User: What is the starting design, and how does it sit on its target?

Advisor: It is a 72-residue minibinder against the RNA 2',3'-cyclic phosphodiesterase from Sporocytophaga.

Target: MSEHRLFVALPLPDQTKKLIGEYQANLQTQIKWIPRDNLHITLAFIGETSFERISGINSVLKKVSDSFPIFSLTINNIRAVKGSSGMIWVTFEENQFYTSLAISLREKLNLNEKRKPLPHINLARLKKPTYREPLSEDPKFEAHTIHFTKIELWKSALTPTGAEYKVISSFPLKLNGDHSH

Starting binder: DILEEIIEKLLQIIDDPNDEDEIIYFIKKVLKKMKKNGYSLETIREVAKYILEVLGLDEEEKEVIFEEVAES

Predicted starting complex, target first:
């Protein structure tokens, strides 16, 4: 119970969180929406970790961020992920930088995750899996490109009212002038 | 029975308002503990297929996750 549940996140810009919040409010459905402060893209899930290991994790994150360029993701669509637990995701176009960063973090943190890295933002959980949320064609949201300039270490705590996330540390990515293909 | 309690715990993990990567992490952790506690790989595979189908994963993703558990 005293361990920290940690993951590495791409934080969302305020503009993106605002657009998502407007989308969530306009649907006016009986859906449990993810709160604004919890919105993110996961790069790597570390899991339950002792407090003493946080400094080592931060050292790895700093080294990775110092050598990895800033990049962007372009929104592909919003869709319901099927299953009885159902989720609504913002999905993105395939992106070599996201994939390379996610895989690098898994390797350097010794994580046993073999699934293909798929960037997404979780917007909601559906309690009734037969419910289908309509796909949005909001022009502002559909054409939205998100720029990432940092990676962060987040702590997750499950409370009676849901998950609470807190930023432990933040590491800037390398300026675009060093970006190569 | 004890297996039913494990399945109920797994269903609660799915129902939590966590991100999918976090949910899958905890599912794997429970399945690996089943292996350490002497459940057969056949039983673990059946539980994994059921739980991951509830989560909505496709067959390729389910097999990747089971292989990770089996190798642990």
């Amino acid at each position: 119970m005293s361990e920290h549940r940690l993951f590495v996140a791409l934080p969302l810009p305020d503009q993106t969180k605002k657009l998502i919040g407007e989308y969530q409010a306009n649907l006016q459905t009986q859906i449990k929406w993810i709160p604004r402060d919890n919105l993110h893209i996961t790069l790597a899930f570390i899991g339950e970790t002792s407090f003493e290991r946080i400094s080592g994790i931060n050292s790895v994150l700093k080294k990775v961020s110092d050598s990895f360029p800033i990049f962007s993701l372009t929104i592909n669509n919003i869709r319901a992920v099927k299953g009885s637990s159902g989720m609504i995701w913002v999905t993105f176009e395939e992106n070599q930088f996201y994939t390379s960063l996610a895989i690098s973090l898994r390797e350097k943190l010794n994580l046993n995750e073999k699934r293909k890295p798929l960037p997404h933002i979780n917007l909601a959980r559906l309690k009734k899996p037969t419910y289908r949320e309509p796909l949005s064609e909001d022009p502002k949201f559909e054409a939205h490109t998100i720029h990432f300039t940092k990676i962060e270490l987040w702590k997750s705590a499950l409370t009676p009212t849901g998950a609470e996330y807190k930023v432990i540390s933040s590491f800037p990515l390398k300026l675009n002038g060093d970006h190569s293909h | 029975d004890i297996l039913e309690e494990i399945i109920e715990k797994l269903l609660q993990i799915i129902d939590d308002p966590n991100d999918e990567d976090e949910i899958i992490y905890f599912i794997k952790k429970v399945l690996k503990k089943m292996k350490k506690n002497g459940y057969s790989l056949e039983t673990i595979r059946e539980v994994a297929k059921y739980i991951l189908e509830v989560l909505g994963l496709d067959e390729e993703e389910k097999e990747v996750i089971f292989e990770e558990v089996a190798e642990s």

Every structure and every mutation's effect here is computed, not measured. The binder's second helix supplies most contacts: Glu20 lies against target Met87 and Trp89, while Asp21, Glu22 and Tyr25 gather around target Phe45. Binder Asp21, Glu22, Lys28 and Lys29 form salt bridges with target Arg115, Arg5, Glu113 and Glu48, respectively. Each design mutates the incumbent, the best binder so far.

User: Can Glu22Lys with Lys28Tyr be regarded as beneficial for engaging the target?

Advisor: No, it is predicted to be detrimental, and no reliable pose emerges. Both second-helix residues had salt bridges, to target Arg5 and Glu113. Lysine would face a like charge and tyrosine is neutral, so either could be responsible.

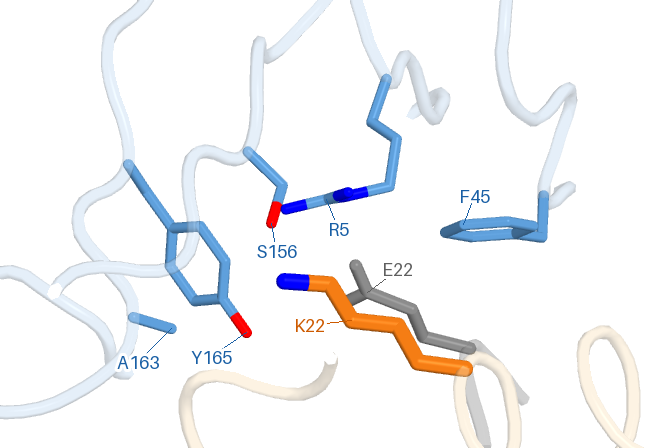
Glu22Lys overlaid on the earlier pose near target Arg5 and Phe45, with the old side chain gray, the new orange and target residues blue. Dashes in these pictures mark polar contacts in a single prediction; the text follows the consensus of the predictions, so the two can differ.

User: How would you classify Phe26Trp with Leu55Glu: enhancing, neutral or detrimental for affinity?

Advisor: Enhancing, by prediction, so this becomes the incumbent. Position 26 moves from target Arg5 to Glu48. In the third helix, Leu55 only grazed the target, whereas glutamate hydrogen-bonds to target Ser84. A polar group may suit that loop, though the two effects cannot be separated.

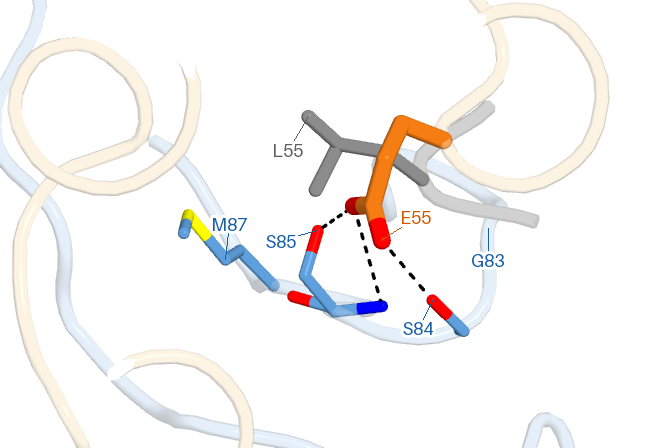
Leu55Glu beside target Ser84, Ser85 and Met87.

User: Does the binder bind better with Asn18Gln and Glu20Phe?

Advisor: Yes, better in the prediction, and both carry forward. Loop residue 18 keeps its backbone hydrogen bond to target Asn122, and the longer glutamine also hydrogen-bonds to target Asn38 and touches Tyr165. Phe20 retains target Met87 and Trp89, greasy neighbors that plausibly prefer a ring to a charge.

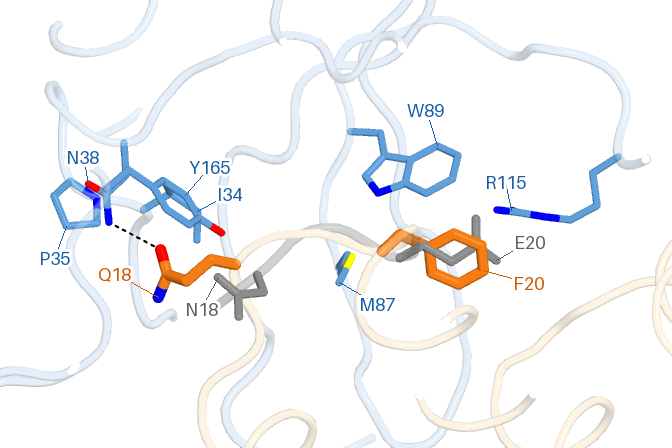
Asn18Gln and Glu20Phe among target Asn38, Tyr165, Met87 and Trp89.

User: Is binding enhanced by Glu22Trp with Gly56His?

Advisor: No, predicted binding is greatly diminished, with no trustworthy placement. Tryptophan cannot reproduce Glu22's salt bridge to target Arg5. Gly56, in a loop skimming target Lys82 and Gly83, also gains bulk, so the cause is uncertain.

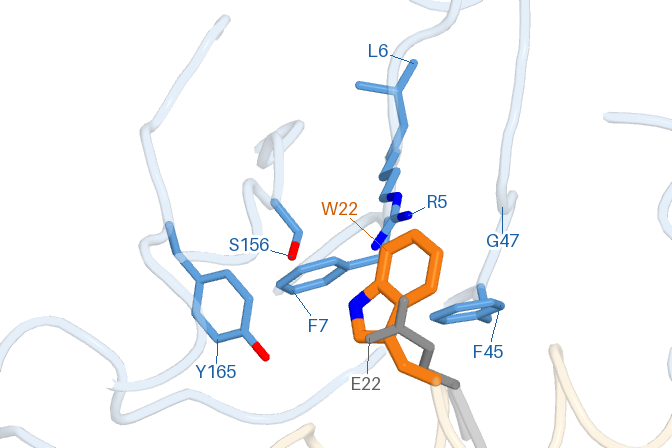
Glu22Trp near target Arg5, Phe7 and Phe45.

User: What is your verdict on Glu22Gln with Glu68Ile: a help, a hindrance or neither?

Advisor: A large predicted hindrance, again without a dependable pose. Glutamine keeps Glu22's shape but lacks the charge that pairs with target Arg5. That may matter, but Glu68, in the fourth helix near target Glu113, changes too.

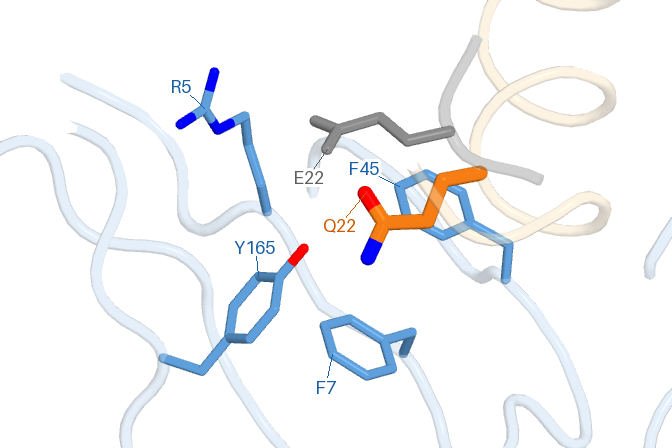
Glu22Gln overlaid on the earlier pose near target Arg5 and Phe45.

User: Can Glu68His alone be regarded as beneficial?

Advisor: No, it is predicted to be severely detrimental, leaving the pose unresolved. Glu68 showed only a like-charge approach to target Glu113, so its contacts do not explain this. The previous loss therefore cannot be pinned on Glu22Gln.

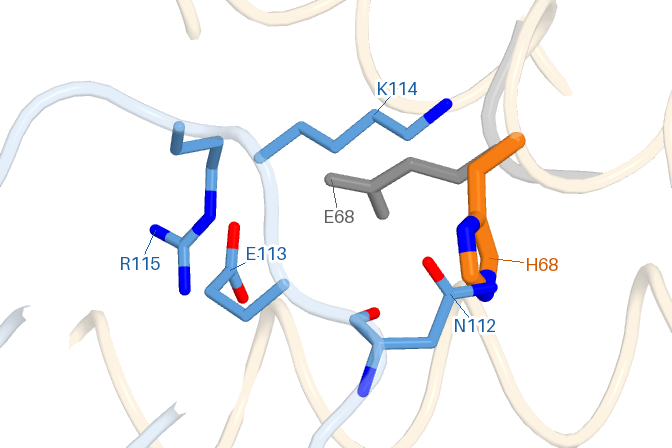
Glu68His overlaid on the earlier pose near target Glu113 and Lys114.

User: How do you classify Pro17Ser with Trp26Leu?

Advisor: Enhancing for predicted affinity, making a new incumbent. Pro17 rested against target Ser85, Met87 and Arg125; serine instead makes a backbone hydrogen bond to Arg125, perhaps because the loop is freer. Leu26 gives up target Glu48 and only brushes Arg5, suggesting that an aromatic ring is dispensable there.

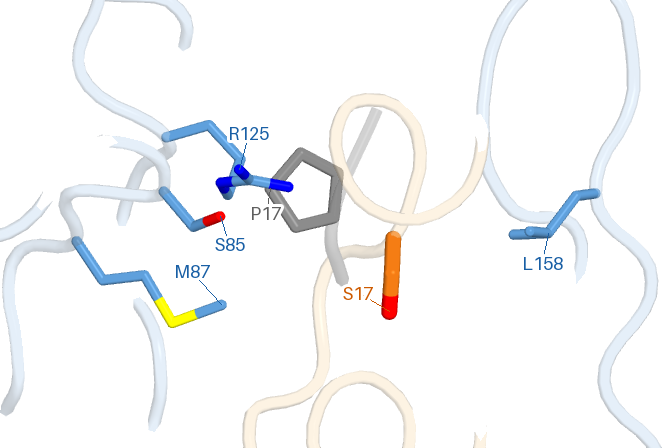
Pro17Ser near target Met87, Arg125 and Leu158.

User: Does the binder bind better with Glu71Arg?

Advisor: No, it is predicted to bind worse. The fourth helix's salt bridge to target Lys114 becomes a meeting of two positive charges. Binder Val64 and Ile65 also lose target Arg115, consistent with repulsion loosening this helix.

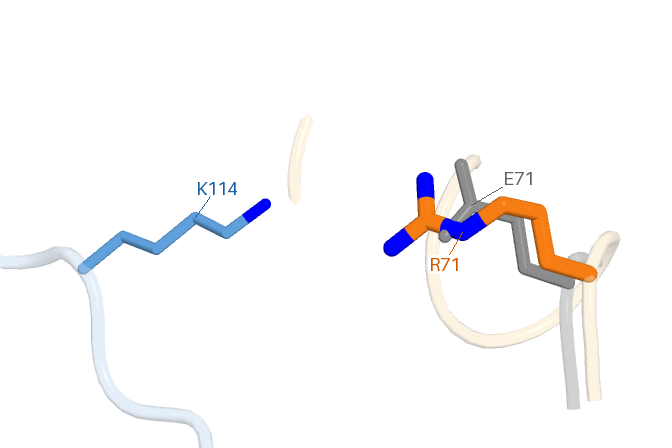
Glu71Arg beside target Lys114, with the old binder overlaid on the new pose.

User: Is binding enhanced by Asp16Arg?

Advisor: Yes, predicted binding is enhanced, and the incumbent takes it. Asp16, ending the first helix, hardly reached the target. Arginine lies against target Thr159 and Pro160, and its backbone hydrogen-bonds with that of Ala163. No salt bridge forms there, so reach may matter more than charge.

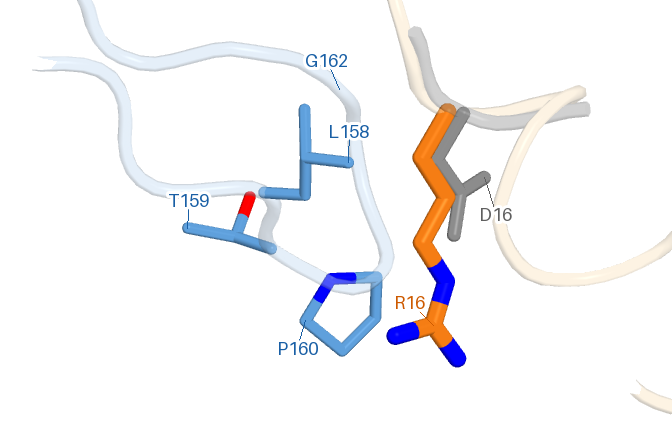
Asp16Arg beside target Leu158, Thr159 and Pro160.

User: What is your verdict on Leu52Phe?

Advisor: A predicted help, and it is kept. Neither side chain at this third-helix position steadily touches the target. Elsewhere, binder Ile13, Asp15 and Glu60 gain contacts with target Leu158, Lys127 and Arg115, respectively. Altered packing within the binder is a possible indirect cause.

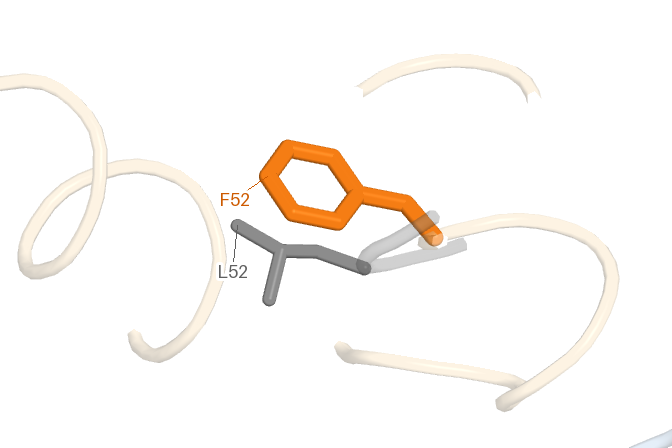
Leu52Phe, with no target residue close enough to draw.

User: Can Ile24Asn with Gly56Ala be regarded as beneficial?

Advisor: No, it is predicted to be strongly detrimental. Asn24 still meets target Arg115, and Ala56 now presses against target Lys82 and Gly83, while binder Glu60 loses target Arg115 and Lys116. Asparagine may cover arginine's hydrocarbon stem poorly, or alanine may crowd the loop; neither is isolated.

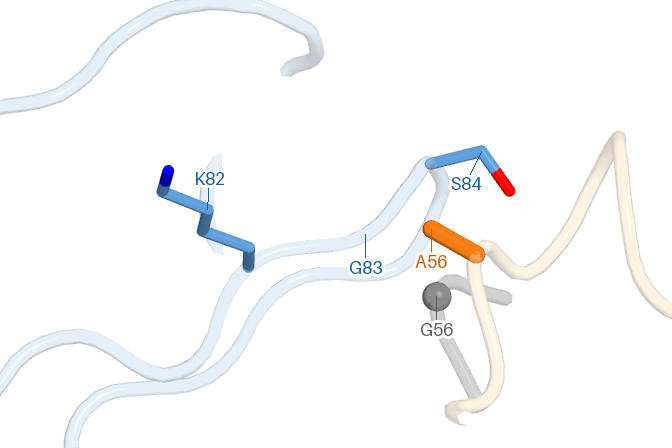
Gly56Ala beside target Lys82, Gly83 and Ser84.

User: How do you classify Glu22Tyr with Asp58Tyr?

Advisor: Detrimental, with a large predicted loss. Tyr22 still touches target Phe45 and hydrogen-bonds to Arg5, but loses the salt bridge and Glu22's hydrogen bonds to target Ser156 and Tyr165. Loop residue 58 trades a glancing contact with target Lys82 for packing on Val81. The lost polar network is the likelier cause, though unproven.

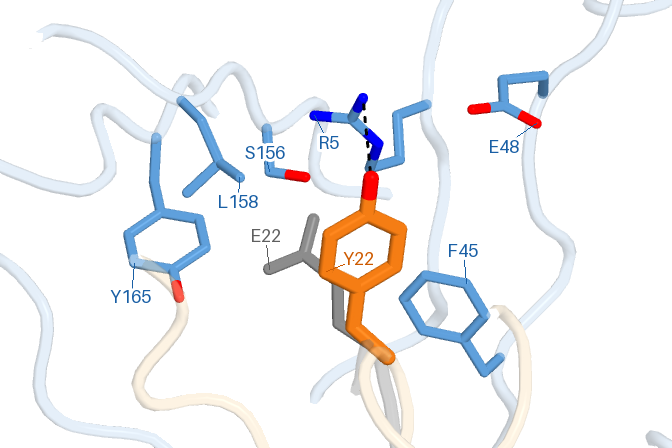
Glu22Tyr among target Arg5, Phe45, Ser156 and Tyr165.

User: Does the binder bind better with Arg16Lys and Tyr25Leu?

Advisor: No, far worse in the prediction. Lys16 keeps target Thr159 but loses Leu158 and Pro160. Leu25 keeps target Phe45 but loses Gly47 and Glu48, including the hydrogen bond to Glu48's backbone. Both replacements cover less surface, and either could account for the drop.

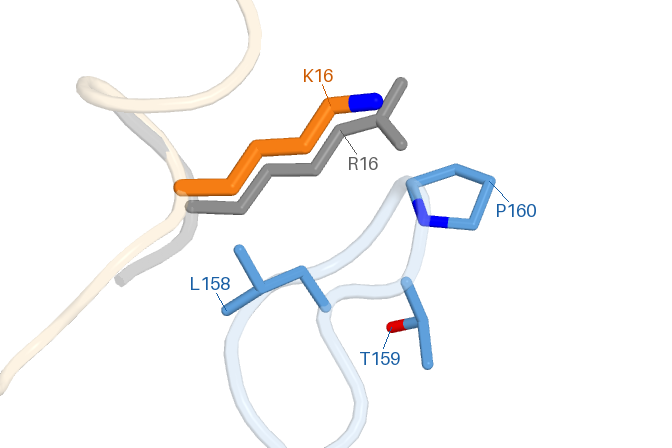
Arg16Lys beside target Leu158, Thr159 and Pro160.

User: Is binding enhanced by Asp21Tyr?

Advisor: No, it is predicted to be diminished. Tyrosine preserves packing on target Thr42 and Phe45 but forfeits the salt bridge to Arg115. Binder Lys28 also loses its pairing with target Glu113. This site appears to prefer a small acid.

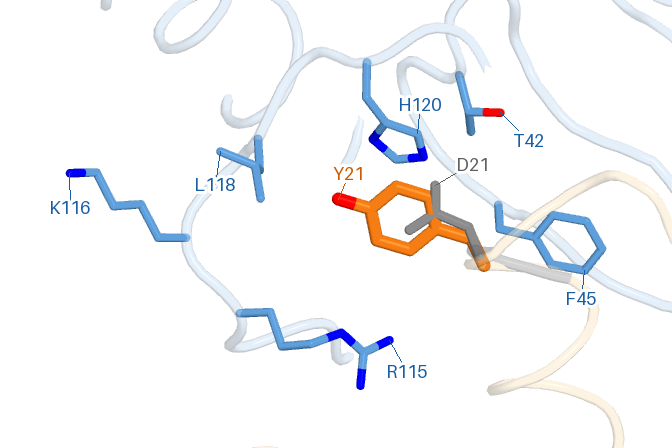
Asp21Tyr among target Thr42, Phe45 and Arg115.

User: What is your verdict on Glu55Leu?

Advisor: Neither help nor hindrance, really: predicted binding is about the same, and Glu55 stays. In the incumbent it forms a salt bridge with target Arg125, whereas leucine just grazes target Val81, Lys82 and Met87. That bridge seems dispensable, which cautions against crediting Leu55Glu for the earlier gain.

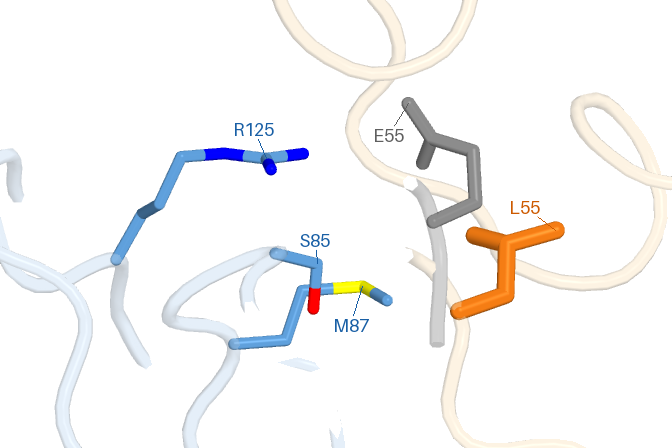
Glu55Leu near target Ser85, Met87 and Arg125.

User: Can Lys29Arg with Gly56Asp be regarded as beneficial?

Advisor: No, it is predicted to be inconsequential, so the incumbent stands. Arg29 keeps the salt bridge to target Glu48 but approaches the like-charged Arg5. Asp56 adds hydrogen bonds to target Tyr131 and the Ser85 backbone, while binder Glu60 loses target Arg115 and Lys116. Gains and losses may cancel, and glycine is evidently not essential at 56.

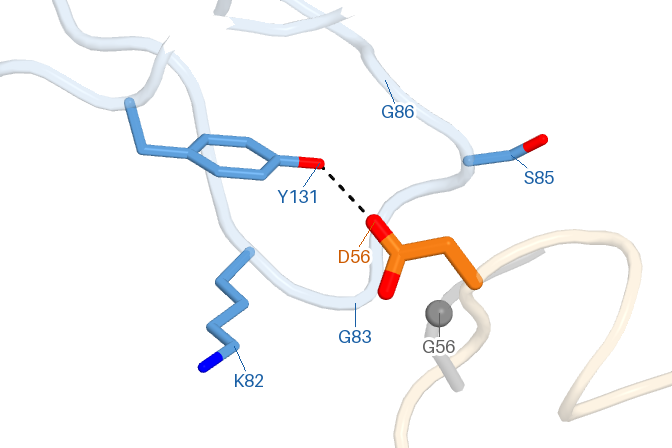
Gly56Asp near target Gly83, Ser85 and Tyr131.

User: Which design is best overall?

Advisor: The one that added Leu52Phe. It also carries Asp16Arg, Pro17Ser, Asn18Gln, Glu20Phe, Phe26Leu and Leu55Glu. It is predicted to bind far better than the start, with a confidently modelled interface.

Final binder: DILEEIIEKLLQIIDRSQDFDEIIYLIKKVLKKMKKNGYSLETIREVAKYIFEVEGLDEEEKEVIFEEVAES

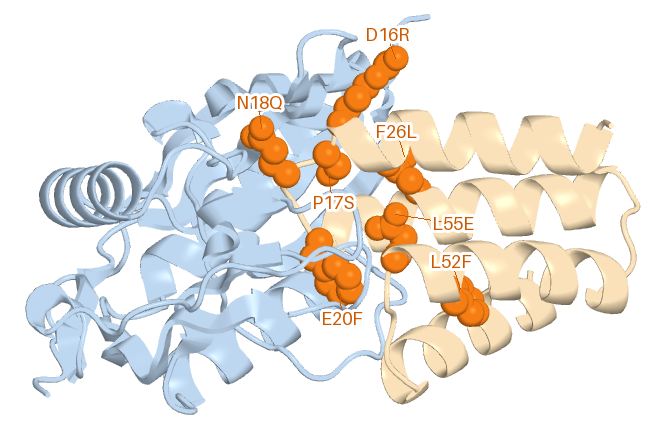
The final complex, target pale blue and binder pale orange, with side chains that differ from the start as orange spheres.

User: What does this target want from a binder?

Advisor: The predictions favor acids facing its positive residues: binder Asp21 at target Arg115, Glu71 at Lys114 and probably Glu22 at Arg5. Every design replacing Glu22 fares worse, though each includes a second mutation.

They also favor a long arginine at binder position 16, along target Leu158 to Pro160, and phenylalanine at 52, apparently acting indirectly. Evidence from paired mutations supports binder Ser17 by target Arg125, Gln18 reaching Asn38, Phe20 on Met87 and Trp89, hydrophobic Ile24 on Arg115, and Tyr25 spanning Phe45 and Glu48. Binder positions 26 and 55 seem more permissive.

They disfavor a positive charge facing target Lys114, aromatic rings in place of the second helix's salt-bridging acids, and replacing binder Glu68, whose apparent importance its contacts leave unexplained.